Nanobody Mutations at the Surface of a Hydrogenase Maturation Protease

The target is a hydrogenase maturation protease from Myxococcota, or possibly one domain of it, and the binder is a 124-residue nanobody.

Target sequence: MAVRVIALGSPHGGDDALALELGASLGERYGERVELRLAGRPGPGLLDLLETAAPVLLLDVVRSAASPGTVHRVPLAELESRSLAEEQVSSHGFGPGEALELGRVLGRVLPRGTFVGLEGERFELGAEPSPAMRAACVRFAAAASDALEQLEQERASCTNRV

Starting nanobody: QVQLVESVGGLVQPGDSLRLSCAASGPIENILAIAWFRQVPGKEREFVSHIAFNGKTKYADSVEGRFTISRDSAKRTVYLQMNTLAPEDTAAYYCAAQLFGQRVGIRPEDYDSWGQGTLVTVSS

The predicted pose of the binder on its target:
Amino acid sequence: MAVRVIALGSPHGGDDALALELGASLGERYGERVELRLAGRPGPGLLDLLETAAPVLLLDVVRSAASPGTVHRVPLAELESRSLAEEQVSSHGFGPGEALELGRVLGRVLPRGTFVGLEGERFELGAEPSPAMRAACVRFAAAASDALEQLEQERASCTNRV
Amino acid sequence: QVQLVESVGGLVQPGDSLRLSCAASGPIENILAIAWFRQVPGKEREFVSHIAFNGKTKYADSVEGRFTISRDSAKRTVYLQMNTLAPEDTAAYYCAAQLFGQRVGIRPEDYDSWGQGTLVTVSS
């Protein structure tokens, strides 16, 4: 069973597009090992994408108290609006932490998985990543690839151990 | 709802070129990719080419090097330039749109909206 990769973001929102670009790159690199969803900014609709038996890798660019370029890696079960929304302002309104919290309130069964996020810097229309953000994208990609392969390995071990 | 309209195809000779266009209307900001597929009677629709939201392109092996997909965002139109046409390229050509949130792929079922199709005939 392939890992479902869900990438969030706005294609023209500066750094907000970087997770979409990473998701597309993972789809090319891993082929059929990945079921790719480039989701845009679905709001509560994220819950529909999380309705799966597959392990999930969730990718996003966040804006919180951390410095730009910080890479976050959190199990999905631990992703809450408070833990990543140390940001006092949800600059994109309804983020993935809010969606997961809504899912729990609604009694949804949420999949196993990992959230990998990148702290963004520039969000204005058409902005290019800074050189430092470009370097951070290398670390972002590495963290996502590692999480993806770990999710695959955990699935394969479970299947092989009857 | 995204709507797609293909240009008129044509009858051409082997070695000729033809350019198809696909005009998109509706909520086009939701489009992740626009693709061209083709179909001959009795066969399944075959992926030809696509262009994604970030400008990246992909081609089927059978057309790579001969066909070029491009986009004019101001006109909300995607083009397929088909060079060095051969009788094997004879088919109904369809444009299709894949939306954000859908499974990303090149199978016909990965696409949400379809044009009516246009016939391209390459005769000897």

The site on the target comprises helical residues L20, E21, A24, E28 and L49, the strand from E35 to L38, and loop residues P11, H12, E32, A39 and G40. Numbering is sequential along each chain and follows no antibody scheme.

Every structure and effect described here is computed rather than measured, with effects judged from the predicted interface. Each trial mutates the parent, meaning the best design so far, and is compared with it. The first parent is the starting nanobody, which has no reliably placed binding pose.

1. L32M in CDR1 and G101Y in CDR3 replace residues with no assignable target contacts. The pair ranks worse and is dropped. A more flexible hydrophobic side chain and a new aromatic ring leave the pose unresolved.

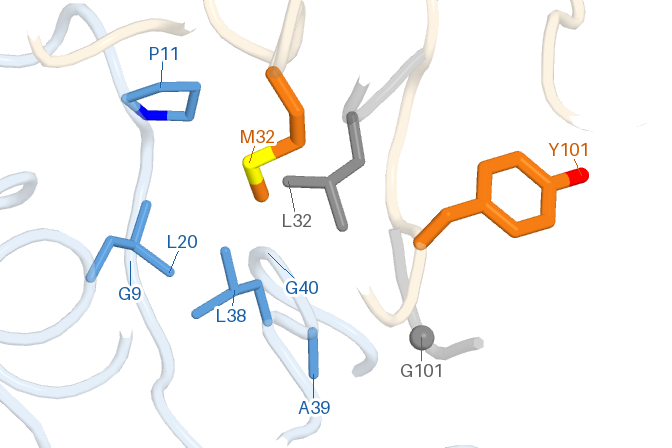
L32M and G101Y near target P11, L20 and L38, with old side chains in gray, new ones in orange and target residues in blue. Here and below, any dashes link polar atoms that lie close in one sampled model; the discussion ignores those that don't recur across predictions.

2. F100Y adds a hydroxyl to a CDR3 ring whose partners are unknown. Predicted affinity falls. Burying a hydroxyl can be costly, but the pose is too uncertain to show whether that happens here.

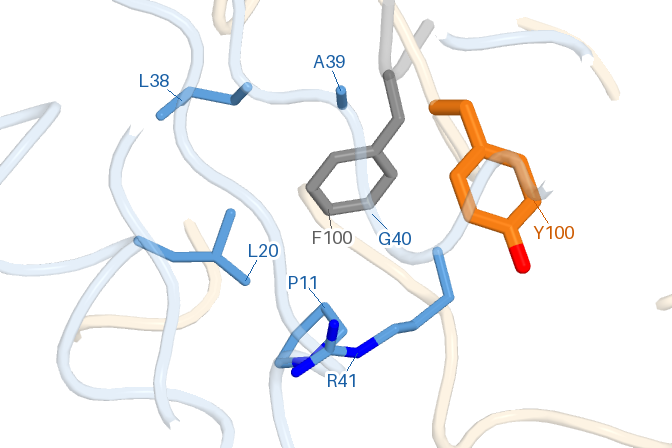
F100Y with target P11, L20, L38 and A39.

3. L32Y puts an aromatic ring into CDR1, while F53L removes one from CDR2; neither original residue has defined contacts. The combination is computed to be unfavorable, and no dependable interface emerges to explain why.

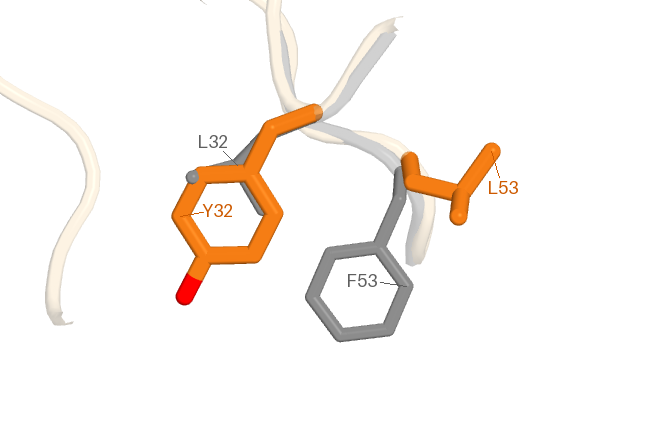
F53L and L32Y, with the old binder overlaid on the new pose and no target residue close enough to draw.

4. L32V shortens the CDR1 leucine, and G101K places a long cationic side chain in CDR3 of the still unplaced parent. Together they are expected to hurt. The binding mode remains unclear, so neither can be singled out.

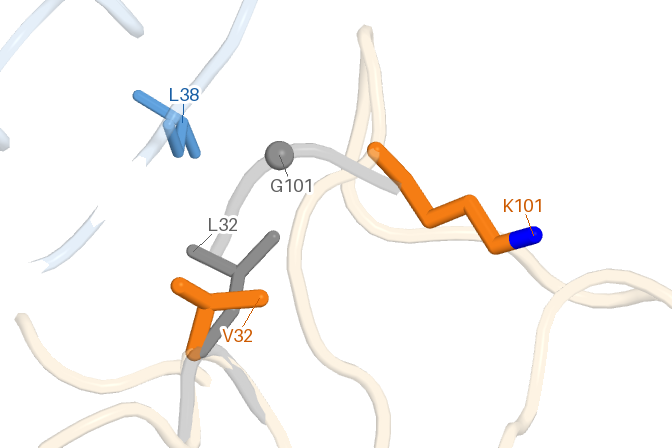
G101K and L32V near target L38, with the old binder overlaid on the new pose.

5. L32R brings charge to CDR1, alongside the conservative CDR3 mutations G101A and R103K, all at positions without established partners. This set ranks worse. Even alanine restricts a backbone more than glycine does, although no reliable structure links that to the result.

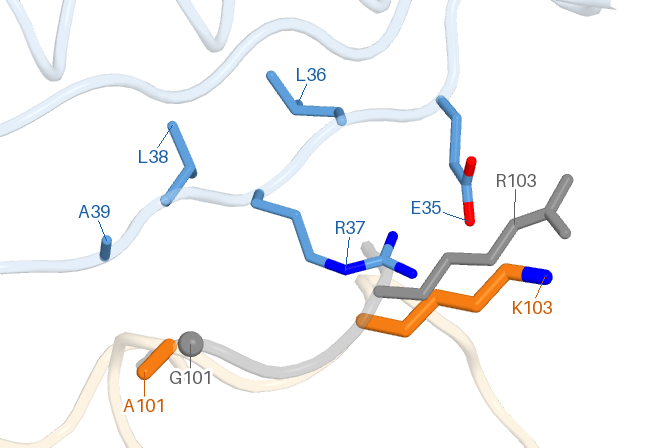
G101A and R103K beside target E35 through A39.

6. R103K is now paired with L32Q, a polar but neutral substitute for leucine, again with no known contacts to lose. Predicted affinity drops below the parent's, and the nanobody still has no settled orientation.

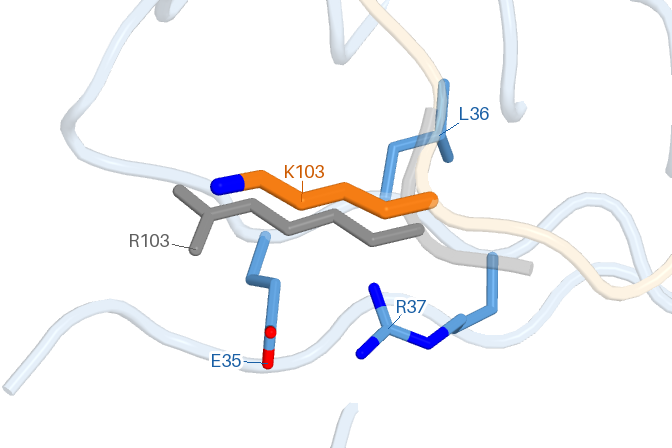
R103K beside target E35, L36 and R37.

7. R103I alone exchanges the CDR3 arginine, whose contacts are undefined, for a branched hydrocarbon. It is predicted to destabilize the complex. Arginine's reach or charge may matter, though the pose remains uncertain.

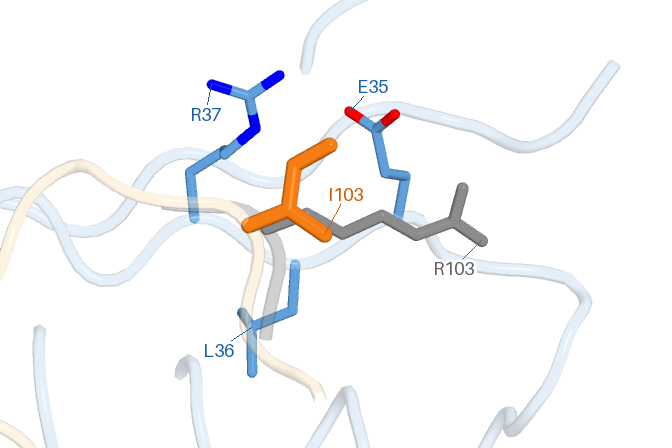
R103I beside target E35, L36 and R37.

8. G101L adds bulk and R103N removes charge in the same unplaced stretch of CDR3. The result is computed to be unfavorable, with no trustworthy contacts to interpret. The starting nanobody remains the parent.

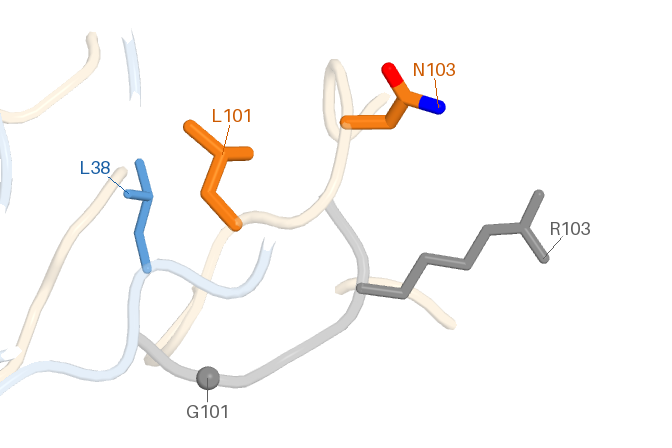
G101L and R103N near target L38, with the old binder overlaid on the new pose.

9. F53W enlarges a CDR2 aromatic that has no defined partners. Predicted affinity rises, and this design becomes the parent. A credible pose appears, with W53 lying against target P11, L20, E21, A24 and L38. The broader indole probably fills this largely nonpolar patch between loop, helix and strand better than phenylalanine can, anchoring the nanobody.

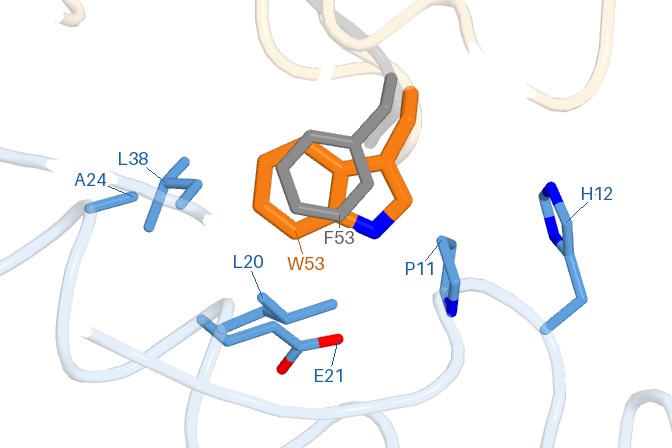
F53W among target P11, H12, L20, E21, A24 and L38.

10. L32N, W53Y and R103H alter the binder's leucine against target L38, its tryptophan in the nonpolar patch, and its arginine along target E35 and R37. The variant ranks far worse and is discarded. The defined pose disappears. A smaller, more polar ring at position 53 is a plausible cause, but the other mutations also disturb contacting residues and may contribute.

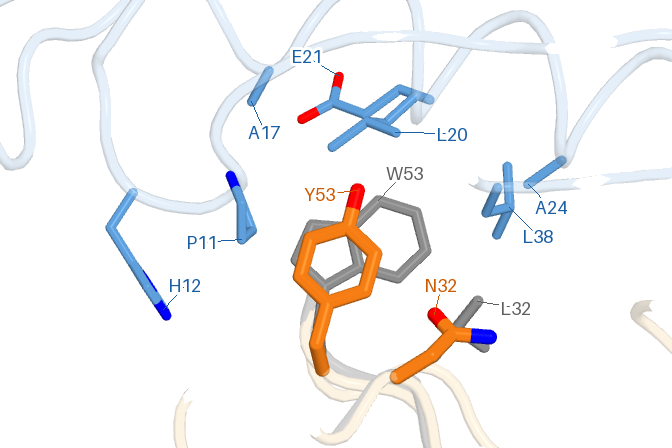
W53Y and L32N with target P11, L20, E21, A24 and L38.

11. I28T in CDR1 and D110F in CDR3 change residues that make no consistent contact with the target. The pair is expected to help and is carried forward. Neither new side chain engages the target steadily, so contacts do not explain the gain; an effect on loop conformation is possible.

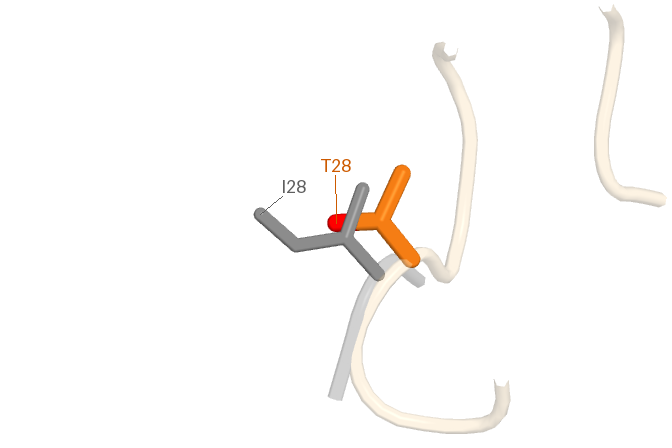
I28T, with no target residue close enough to draw.

12. N30R replaces a CDR1 residue without a steady partner, and Q102G removes a CDR3 side chain where the binder only grazes target L36, R37 and L38. Predicted affinity rises, and both mutations join the parent. R30 finds no lasting partner, and G102 keeps the same marginal contact. Glycine may ease the loop's fit along the target strand, but its effect is not separated from that of R30.

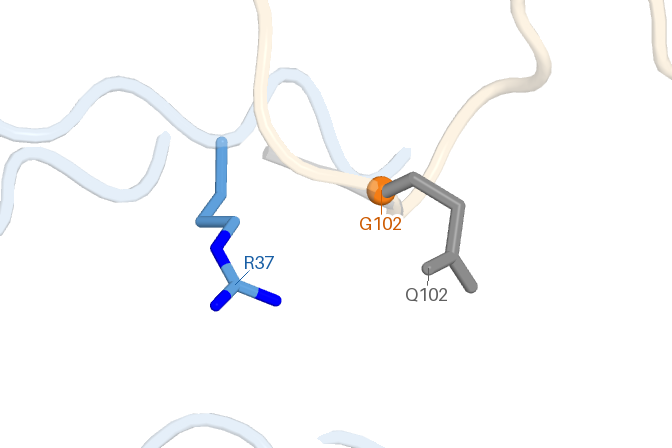
Q102G near target R37.

13. F100L substitutes an aliphatic side chain for the CDR3 ring resting on target P11 and L38. This is predicted to destabilize the complex, so F100 stays. Leucine retains P11 and reaches A39 and G40, but loses L38. Since tyrosine also ranks worse in trial 2, albeit in an earlier parent, the position seems to suit a flat, wholly nonpolar ring.

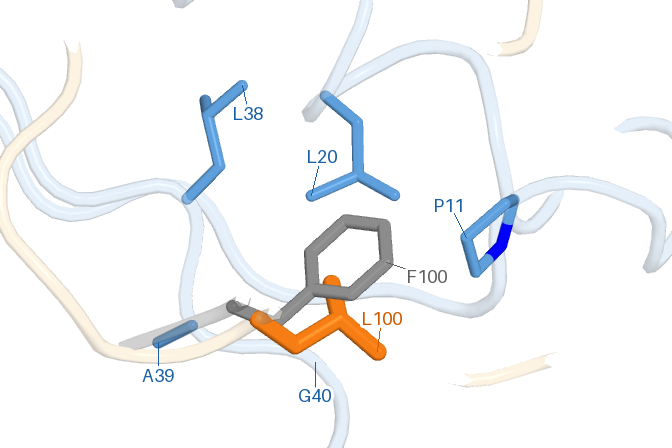
F100L with target P11, L20, L38, A39 and G40.

14. V104W, I106Y and D112P all lie in CDR3. V104 forms a main-chain hydrogen bond with target L36 and sits against L36 and L38, whereas I106 and D112 have no stable partners. The set is computed to be favorable and becomes the new parent.

W104 preserves valine's interactions with a larger side chain. Y106 both leans on target E28 and hydrogen bonds to it, and binder F100 gains contact with target A39; P112 makes no steady contact. The tyrosine hydroxyl is a natural partner for a carboxylate and offers a likely explanation, although no mutation is tested alone.

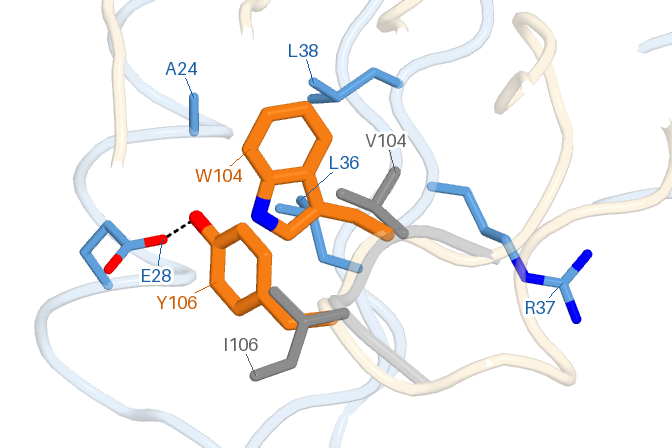
V104W and I106Y with target A24, E28, L36, R37 and L38.

15. G102K adds a charged side chain where the binder brushes target L36 to L38, and Y106S shortens the residue bonded to target E28. Predicted affinity falls sharply, and the parent is retained. S106 loses the E28 interaction, presumably because its hydroxyl cannot reach, while K102 remains peripheral. Binder W53 also loses target A24 and F100 gains G40, suggesting a shifted interface. The cost cannot be divided between the mutations.

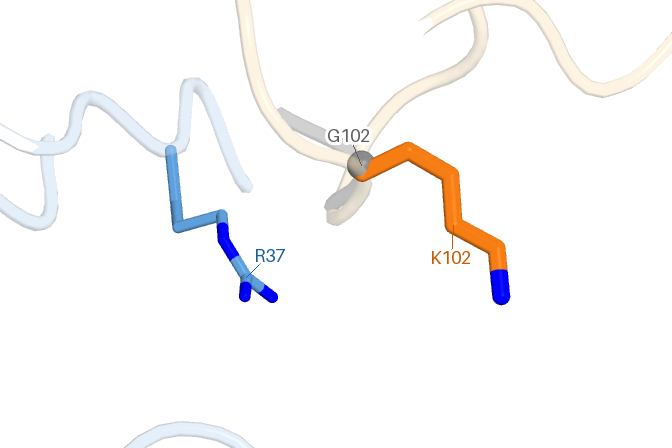
G102K near target R37.

16. W53V and K58Y in CDR2 accompany G102D in CDR3. In the parent, W53 covers its patch and hydrogen bonds to the backbone of target P11, K58 forms a salt bridge with target E28, and G102 skims the strand. The combination is expected to hurt severely and is not kept.

V53 touches only P11, and Y58 replaces the salt bridge with a hydrogen bond. D102 stays marginal, while binder R107 loses its salt bridge to target E32 and F100 picks up G40. Lost packing and charge pairing probably both matter. Lysine and aspartate at position 102 each occur in much poorer variants, but never alone, so no charge preference can be deduced.

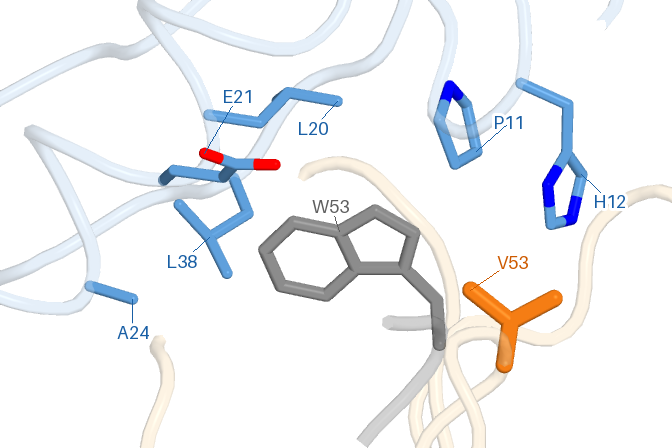
W53V among target P11, H12, L20, E21, A24 and L38.

The best design overall comes from trial 14 and carries I28T, N30R, F53W, Q102G, V104W, I106Y, D110F and D112P. It ranks far better than the starting nanobody, and its interface is predicted with confidence.

Final sequence: QVQLVESVGGLVQPGDSLRLSCAASGPTERILAIAWFRQVPGKEREFVSHIAWNGKTKYADSVEGRFTISRDSAKRTVYLQMNTLAPEDTAAYYCAAQLFGGRWGYRPEFYPSWGQGTLVTVSS

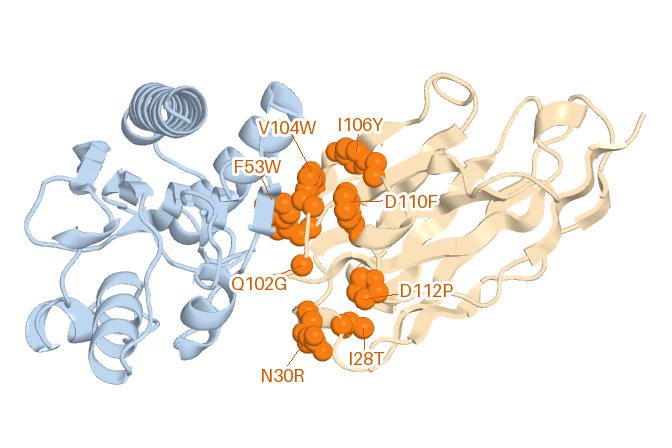
The final complex, with the target in pale blue, the binder in pale orange and side chains that differ from the start as orange spheres.

For this target, the predictions favor a large aromatic anchor: tryptophan at binder position 53, covering target P11, L20, E21, A24 and L38 and hydrogen bonding to the P11 backbone. Nonpolar neighbors support it, with binder F100 on target P11 and A39, and binder L32 and W104 on target L38.

CDR3 follows the target strand, where the backbone of binder G101 bonds to R37 and L38, that of W104 bonds to L36, and R103 lies along E35 and R37. Every variant replacing G101 or R103 ranks worse, although most carry other mutations and lack a dependable pose. The target's acidic residues are matched by long hydrogen-bond donors and positive charges: binder Y106 and K58 at E28, and binder R107 at E32.

The predictions argue against shrinking the residue at position 53, replacing F100 with leucine or tyrosine, and exchanging R103 for isoleucine. More tentatively, because the evidence comes from combined mutations, they also disfavor giving up L32, K58 or Y106, or placing a charge at position 102.